The target is a putative odorant-binding protein from Triatominae.

Target sequence: MYLLCFIFTLICTFLSTNSTLVNKNLTKQELEDLEMTAMEECRIKFNIDEKIIDDYFNESTTLPVTQDFKCMLTCQDERLGYVNNQVINWDLMRVAQNIYYQDYDNVEKYVEVVDNCEKNGITENEDTCDISFQITECFRKQYIEQGLEW

Starting binder sequence: ETKYQKHKERIKEEYEENKEKYKELEEELEEIAENGGDPEVYAILKAILEFIKFLLAAVPSANLSQAIQYLALIRFLIRQFELIVALAKAQ

Predicted complex (target, then binder):
């Protein structure tokens, strides 16, 4: 009896602490794992090939993308907490940049990308799948303009 | 290297590291048994190891998101094993 209760307690503890949402307490590896898990699940949901994603993120310029691809990006951001019902959590994105680039001398420039896109990067429109595509395109442009590694 | 390729390589490395860690924990459990450890503590630690072994066996056939999640649970179970051993030694 005690062994079963203990095992159930471990399982419950793991489930309660294993969030899909980005937060300030994640290590870089944990954040990367969380973002990749969300991406893979959303990729499967919208039937997108891995190569299409790799090509999109490796290019320094905007590529044509399908509506399903845009919806995949929004799916990912919603699972991670960056977007909730078309509301962008810019503070959480700054948290993520600090985690990813914590060991870089120029981490402030990566955080400034978020500030710049918050100010001037997003145009309201009726396409609910467009929000994360706009954010990604703004980040790409800002990274390139500031000489950051995209 | 693509983002997917880089992540898959890191997952492979973590998997191999956890296999080695499992062997270390298995040896530690055998030492506890040889030194007359508490049978209830032994049973708990054994159950944790069997669960880790099961999850490790599932990783090679898992897709990327499943593998990430299995490895996260394995890391959690390893931490619980080590905590229980530390508590038992403090007595």
């Amino acid at each position: 009896m005690y062994l079963l209760c203990f095992i159930f307690t471990l399982i419950c503890t793991f489930l309660s602490t294993n969030s899909t949402l980005v937060n300030k307490n994640l290590t870089k590896q944990e954040l990367e794992d969380l973002e990749m898990t969300a991406m893979e699940e959303c990729r499967i949901k919208f039937n997108i090939d891995e190569k299409i994603i790799d090509d999109y993120f490796n290019e320094s310029t905007t590529l044509p993308v399908t509506q399903d691809f845009k919806c995949m990006l929004t799916c990912q951001d919603e699972r991670l907490g960056y977007v909730n019902n078309q509301v962008i959590n810019w503070d959480l994105m700054r948290v993520a940049q600090n985690i990813y680039y914590q060991d870089y001398d120029n981490v402030e420039k990566y955080v400034e990308v978020v500030d710049n896109c918050e100010k001037n990067g997003i145009t309201e429109n009726e396409d609910t799948c467009d929000i994360s595509f706009q954010i990604t395109e703004c980040f790409r442009k800002q990274y390139i303009e500031q000489g950051l590694e995209w | 290297e693509t983002k997917y390729q880089k992540h898959k390589e890191r997952i492979k490395e973590e998997y191999e590291e956890n296999k080695e860690k499992y062997k270390e924990l298995e040896e530690e459990l055998e030492e506890i048994a040889e030194n007359g450890g508490d049978p209830e503590v032994y049973a708990i630690l054994k159950a944790i190891l069997e669960f880790i072994k099961f999850l490790l066996a599932a990783v090679p056939s898992a897709n990327l998101s499943q593998a990430i999640q299995y490895l996260a649970l394995i890391r959690f179970l390893i931490r619980q094993f080590e905590l229980i051993v530390a508590l038992a030694k403090a007595q």

Every structure and binding effect described here is computed, and none has been measured.

## Candidate 1

We change binder Ala72 to Gly, and the candidate ranks worse than the starting design, our reference. In the third helix, alanine's methyl group rests against target Phe14, which glycine hardly reaches. The likely cost is lost nonpolar contact, perhaps along with a less stable helix.

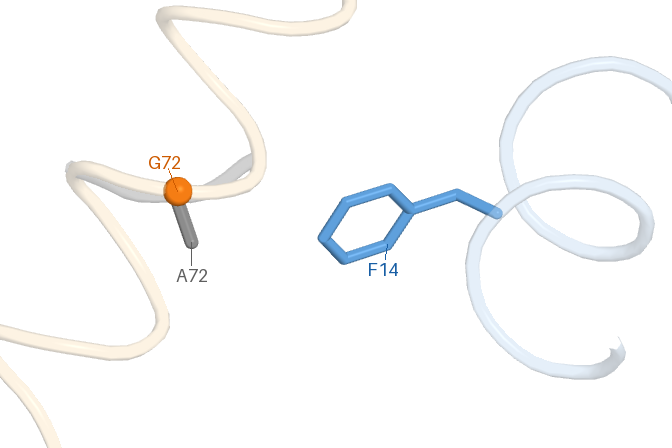
Ala72 to Gly beside target Phe14, with the old side chain gray, the new one orange and target residues blue. Each close-up shows one of several predicted models, with close polar atoms joined by dashes; the text goes by what most predictions agree on, which may be fewer bonds.

## Candidate 2

Next is His7 to Tyr, in the binder's first helix. This candidate outperforms the reference in silico and replaces it. Tyrosine keeps histidine's hydrogen bond to target Asp33 and its packing against Glu32 and Met36, and the larger ring now lies against Asp33 too. Binder Lys3 and Tyr4 also settle onto target Phe57, so the benefit may extend beyond the substituted position.

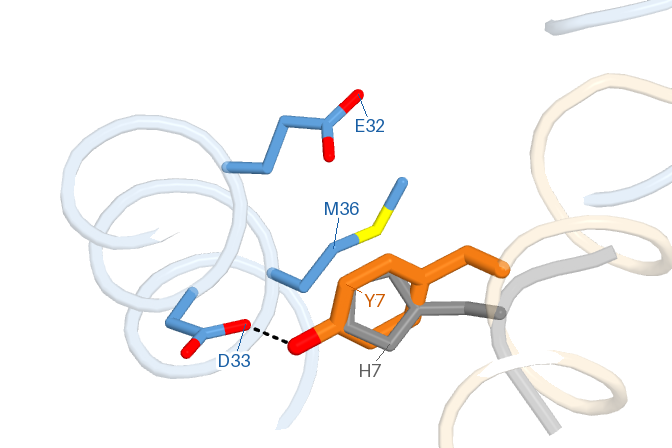
His7 to Tyr, with target Glu32, Asp33 and Met36.

## Candidate 3

With Lys8 to Ala, also in the first helix, the binder comes out far behind in the prediction. Lysine forms a salt bridge with target Glu50 in the starting design but only grazes it in the reference. With alanine, the model cannot place the binder reliably. Positive charge may matter near this acidic surface, though so faint a contact does not explain the result.

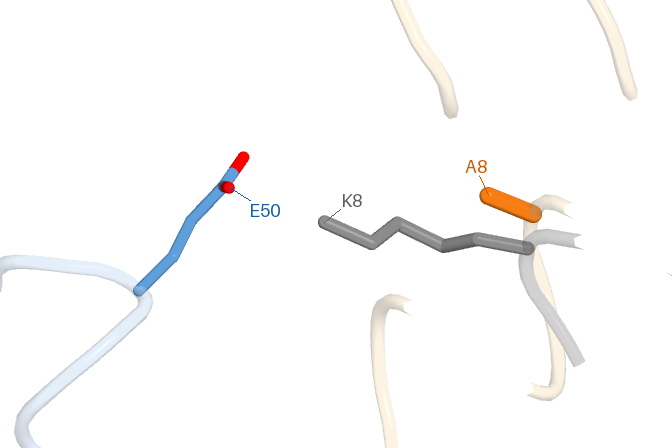
Lys8 to Ala, with target Glu50.

## Candidate 4

Here we combine Glu14 to Ala in the first helix with Ile44 to Met in the second. The pair ranks better and becomes the reference. Alanine gives up a hydrogen bond to target Gln29, but removes a negative charge from an acidic neighborhood. Methionine keeps isoleucine's contact with target Phe6 and loses Leu3, while binder Ile48 gains Phe6. Either substitution could be responsible.

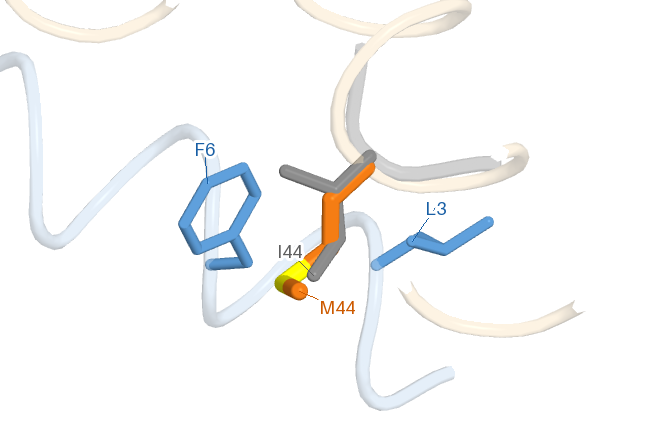
Ile44 to Met, with target Leu3 and Phe6.

## Candidate 5

Ala43 to Leu, in the second helix, is predicted to be harmless but no real help, so the reference stays. Alanine sits against target Leu3, whereas the bigger leucine only brushes it. Extra bulk brings no extra packing here.

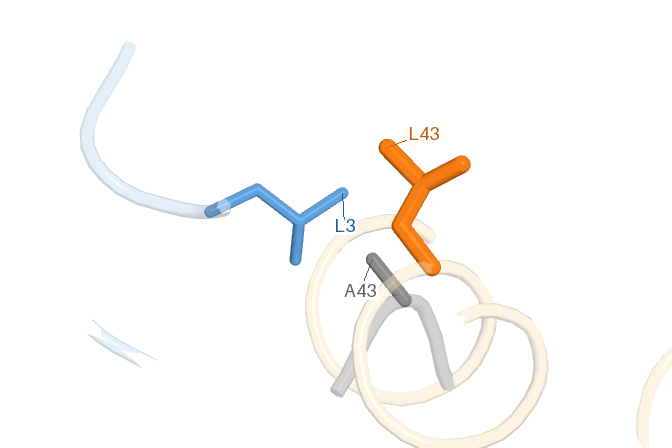
Ala43 to Leu, with target Leu3.

## Candidate 6

Now take Ser65 to Ala and Tyr70 to Ala, both in the third helix. Together they come out ahead in the prediction, and we carry both forward. Ala65 fits against target Thr37 and Glu40 as serine does, and position 70 has no lasting target contact either way. Nearby, binder Asn63 gains packing against target Glu40 and Ile44. Alanine may steady the helix, but we cannot divide the credit.

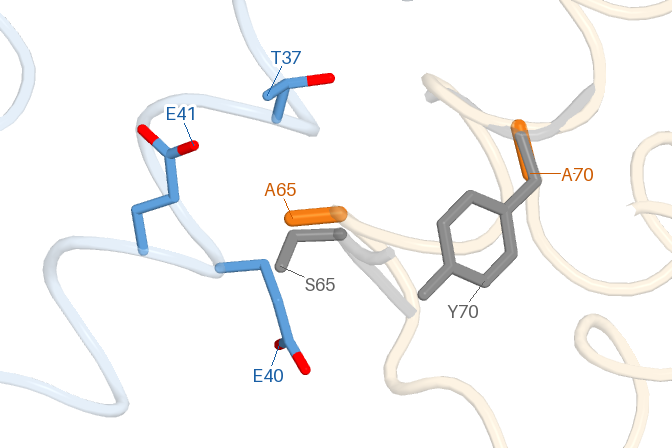
Ser65 to Ala and Tyr70 to Ala, with target Thr37, Glu40 and Glu41.

## Candidate 7

Thr2 to Val, in the binder's opening loop, joins Ile68 to Leu in the third helix. By the model, this candidate is much less likely to bind. Position 2 leaves target Phe57 and Asn58 for Met36, while Leu68 keeps Met36 and Thr37 but loses Asp33. Binder Tyr4 also loses target Phe57 and its hydrogen bond to Glu50, suggesting that these modest substitutions shift the binder's N-terminal end.

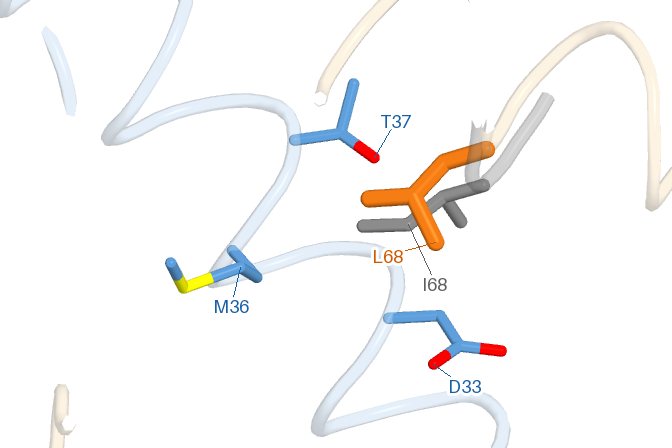
Ile68 to Leu, with target Asp33, Met36 and Thr37.

## Candidate 8

Changing binder Met44 to Arg leaves the ranking about level, and we keep methionine. Both side chains lie against target Phe6. Arginine's long carbon stem can presumably stand in for methionine.

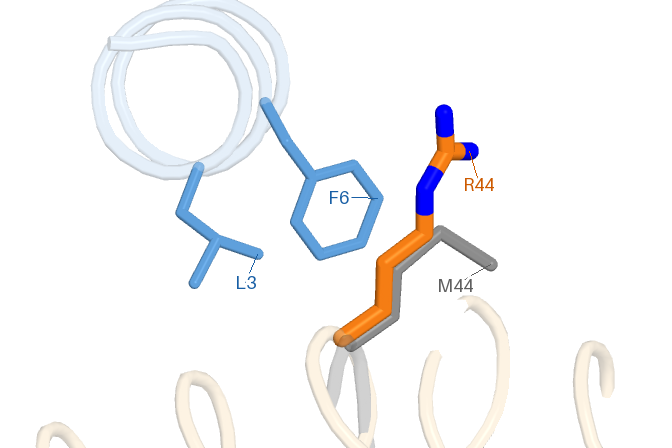
Met44 to Arg, with target Leu3 and Phe6.

## Candidate 9

In the first helix we pair Lys8 to Asn with Arg10 to Ser, and the candidate badly underperforms in silico. Ser10 loses arginine's salt bridge to target Glu32 and hydrogen bond to Gln29, and Asn8 loses the faint contact with Glu50. Removing positive charge opposite acidic residues is a plausible cause. Since replacing Lys8 alone is already costly, we cannot tell how much Arg10 contributes.

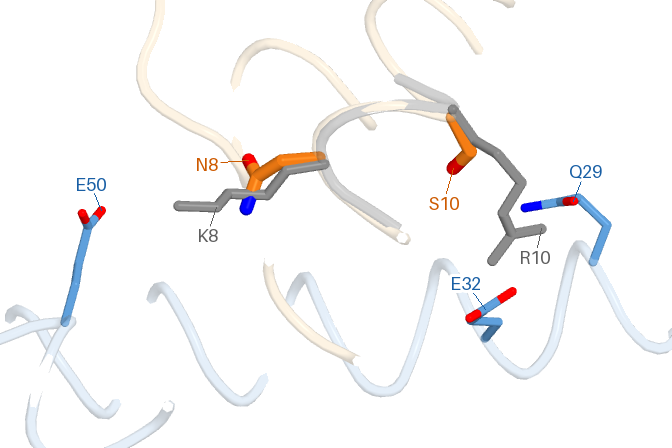
Arg10 to Ser and Lys8 to Asn, with target Gln29, Glu32 and Glu50.

## Candidate 10

Lys3 to Thr in the first helix, with Asn63 to Ser in the loop before the third, ranks far worse. Lysine lies against target Phe57 and Trp150 and hydrogen-bonds to the Trp150 backbone, while threonine only skims Asp54 and Phe57. Ser63 loses asparagine's packing against target Glu40 and Ile44. Both replacements appear too short, and either could account for the drop.

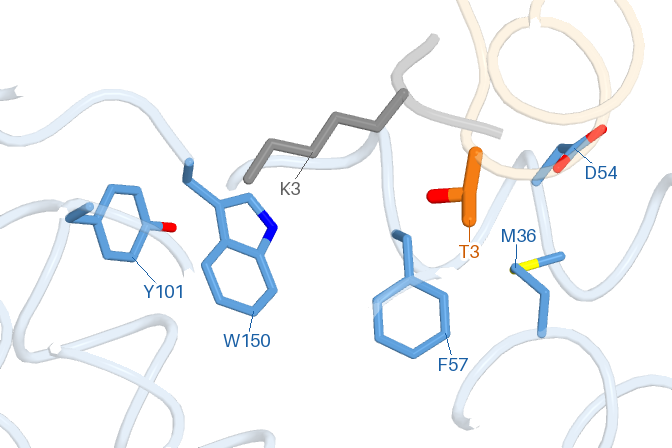
Lys3 to Thr, with target Asp54, Phe57 and Trp150 among the residues drawn.

## Candidate 11

The combination of Tyr7 to Phe and Gln69 to Glu is predicted to be very harmful. Lacking the hydroxyl, binder Phe7 loses the hydrogen bond to target Asp33, along with contact to Glu32. In the third helix, Gln69 only brushes target Phe14 and Thr37, but glutamate puts a negative charge near target Glu41. The missing bond and the repulsion may both contribute.

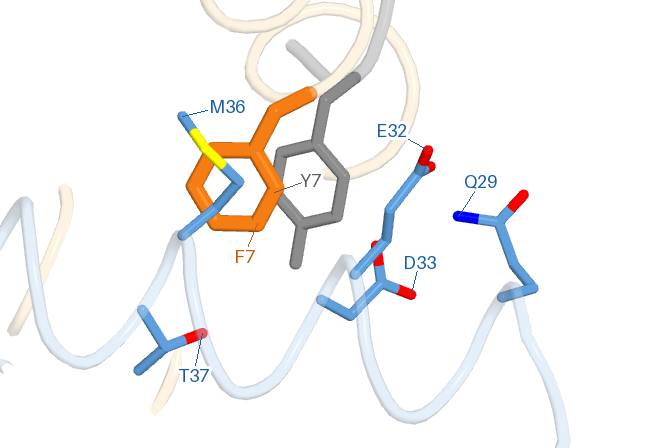
Tyr7 to Phe, with target Glu32, Asp33 and Met36 among the residues drawn.

## Candidate 12

We restore two starting residues with Tyr7 to His and Met44 to Ile, and the candidate comes out behind in the prediction. Local contacts explain little: histidine keeps tyrosine's partners, and isoleucine adds target Leu3 to Phe6. However, binder Thr2 and Tyr4 both lose target Phe57. This fits tyrosine's advantage in candidate 2, without ruling out a role for position 44.

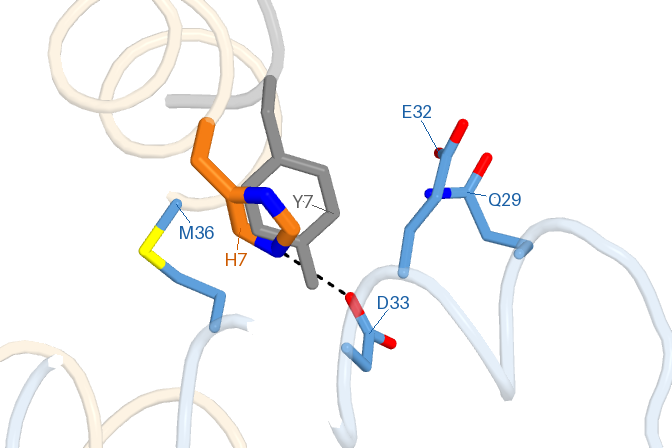
Tyr7 to His, with target Gln29, Glu32, Asp33 and Met36.

## Candidate 13

Two loop substitutions, Thr2 to Arg and Asn63 to Phe, make the binder far less likely to bind, by the model. In the reference, Thr2 rests against target Phe57 and Asn58, and Asn63 against target Glu40 and Ile44. The larger side chains may crowd these sites, but no dependable bound structure emerges to check that.

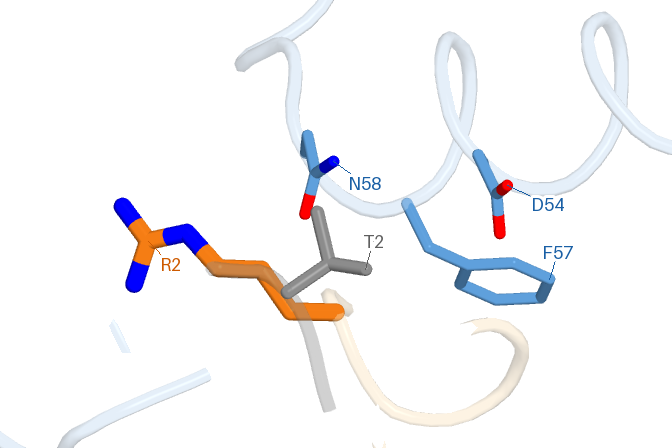
Thr2 to Arg, with target Asp54, Phe57 and Asn58.

## Candidate 14

Gln80 to Lys, in the third helix, is predicted to be roughly neutral, and the reference is unchanged. Glutamine packs against target Leu10, while lysine makes only glancing contact, so this interaction seems to contribute little.

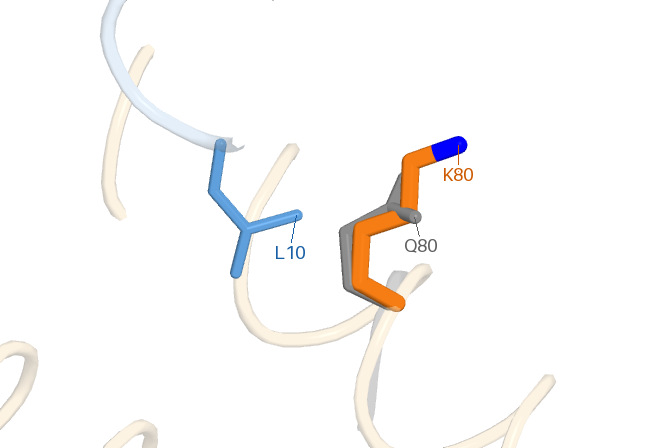
Gln80 to Lys, with target Leu10.

## Candidate 15

With Tyr7 to Ile and Leu64 to Gln, the candidate ranks much worse. Binder Ile7 keeps only target Met36, losing Glu32 and the hydrogen bond to Asp33. In the third helix, Gln64 stays against target Glu40 and hydrogen-bonds to it and to Glu50, while binder Tyr4 loses its own bond to Glu50. New hydrogen bonds may simply displace existing ones.

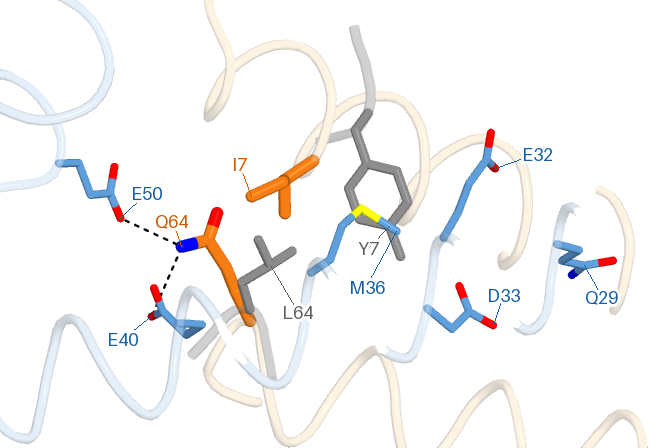
Tyr7 to Ile and Leu64 to Gln, with target Asp33, Met36, Glu40 and Glu50 among the residues drawn.

## Candidate 16

Gln5 to His in the first helix, together with Leu73 to Ile in the third, underperforms in silico. Local contacts offer no explanation, since position 5 still grazes target Asp54 and position 73 still meets target Phe14. Elsewhere, binder Tyr4 loses target Phe57 and binder Phe76 loses target Thr13, which may reflect a shifted fit.

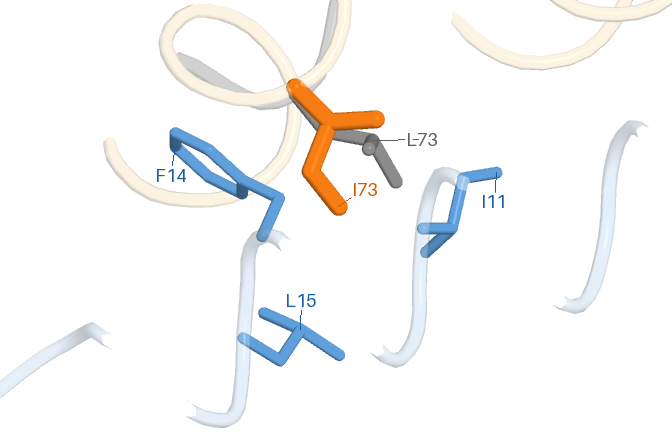
Leu73 to Ile, with target Ile11, Phe14 and Leu15.

## Candidate 17

Tyr7 to Arg with Met44 to Val comes out behind in the prediction. Binder Arg7 keeps target Glu32 and Met36, reaches Tyr100 and forms a salt bridge with Glu35, but loses Asp33. Val44 touches target Leu3 as well as Phe6, while binder Ile48 loses Phe6. The new salt bridge apparently does not offset the combined losses.

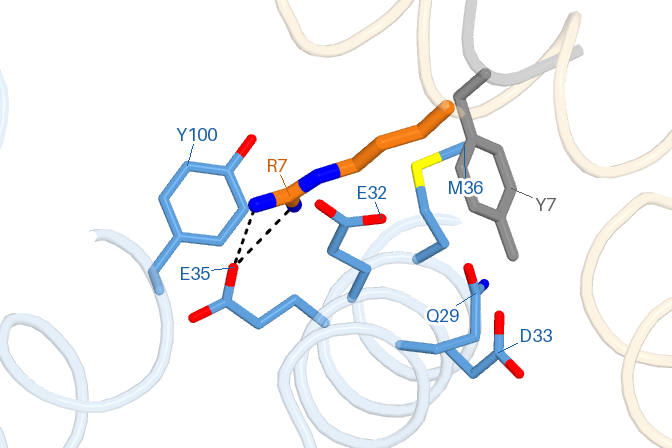
Tyr7 to Arg, with target Asp33, Glu35 and Tyr100 among the residues drawn.

## What the predictions favor

The best design is candidate 6, which ranks far better than the start and has a confidently predicted interface. It carries His7 to Tyr, Glu14 to Ala, Ile44 to Met, Ser65 to Ala and Tyr70 to Ala.

Final binder sequence: ETKYQKYKERIKEAYEENKEKYKELEEELEEIAENGGDPEVYAMLKAILEFIKFLLAAVPSANLAQAIQALALIRFLIRQFELIVALAKAQ

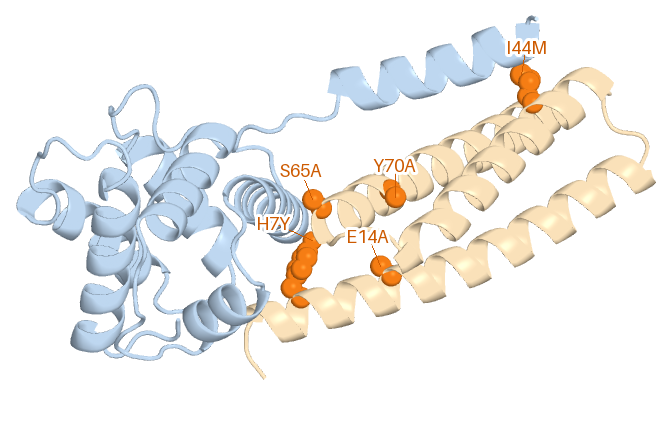
The final complex, with the target pale blue, the binder pale orange and side chains that differ from the start as orange spheres.

Against the target's acidic surface, the predictions favor a ring that can hydrogen-bond at binder position 7, with tyrosine the best tried, reaching target Asp33 and Met36. They favor positive side chains at 3, 8 and 10, although only Lys8 is tested alone. Binder Thr2, Lys3 and Tyr4 gather around target Phe57, and many poorer candidates lose some of that packing.

The target's N-terminal helix calls for mostly nonpolar partners: binder Ile48, Phe51, Ala72, Leu73 and Phe76 cover its face from Phe6 to Phe14. Between the two regions, binder Asn63, Leu64, Ala65 and Ile68 fit along the target from Asp33 to Ile44. Binder positions 43, 44 and 80 tolerate some variation.

The predictions argue against glycine at 72 and alanine at 8. Paired substitutions also warn, less directly, against losing the hydrogen bond from position 7, placing negative charge near target Glu41, and putting bulky residues at binder positions 2 and 63.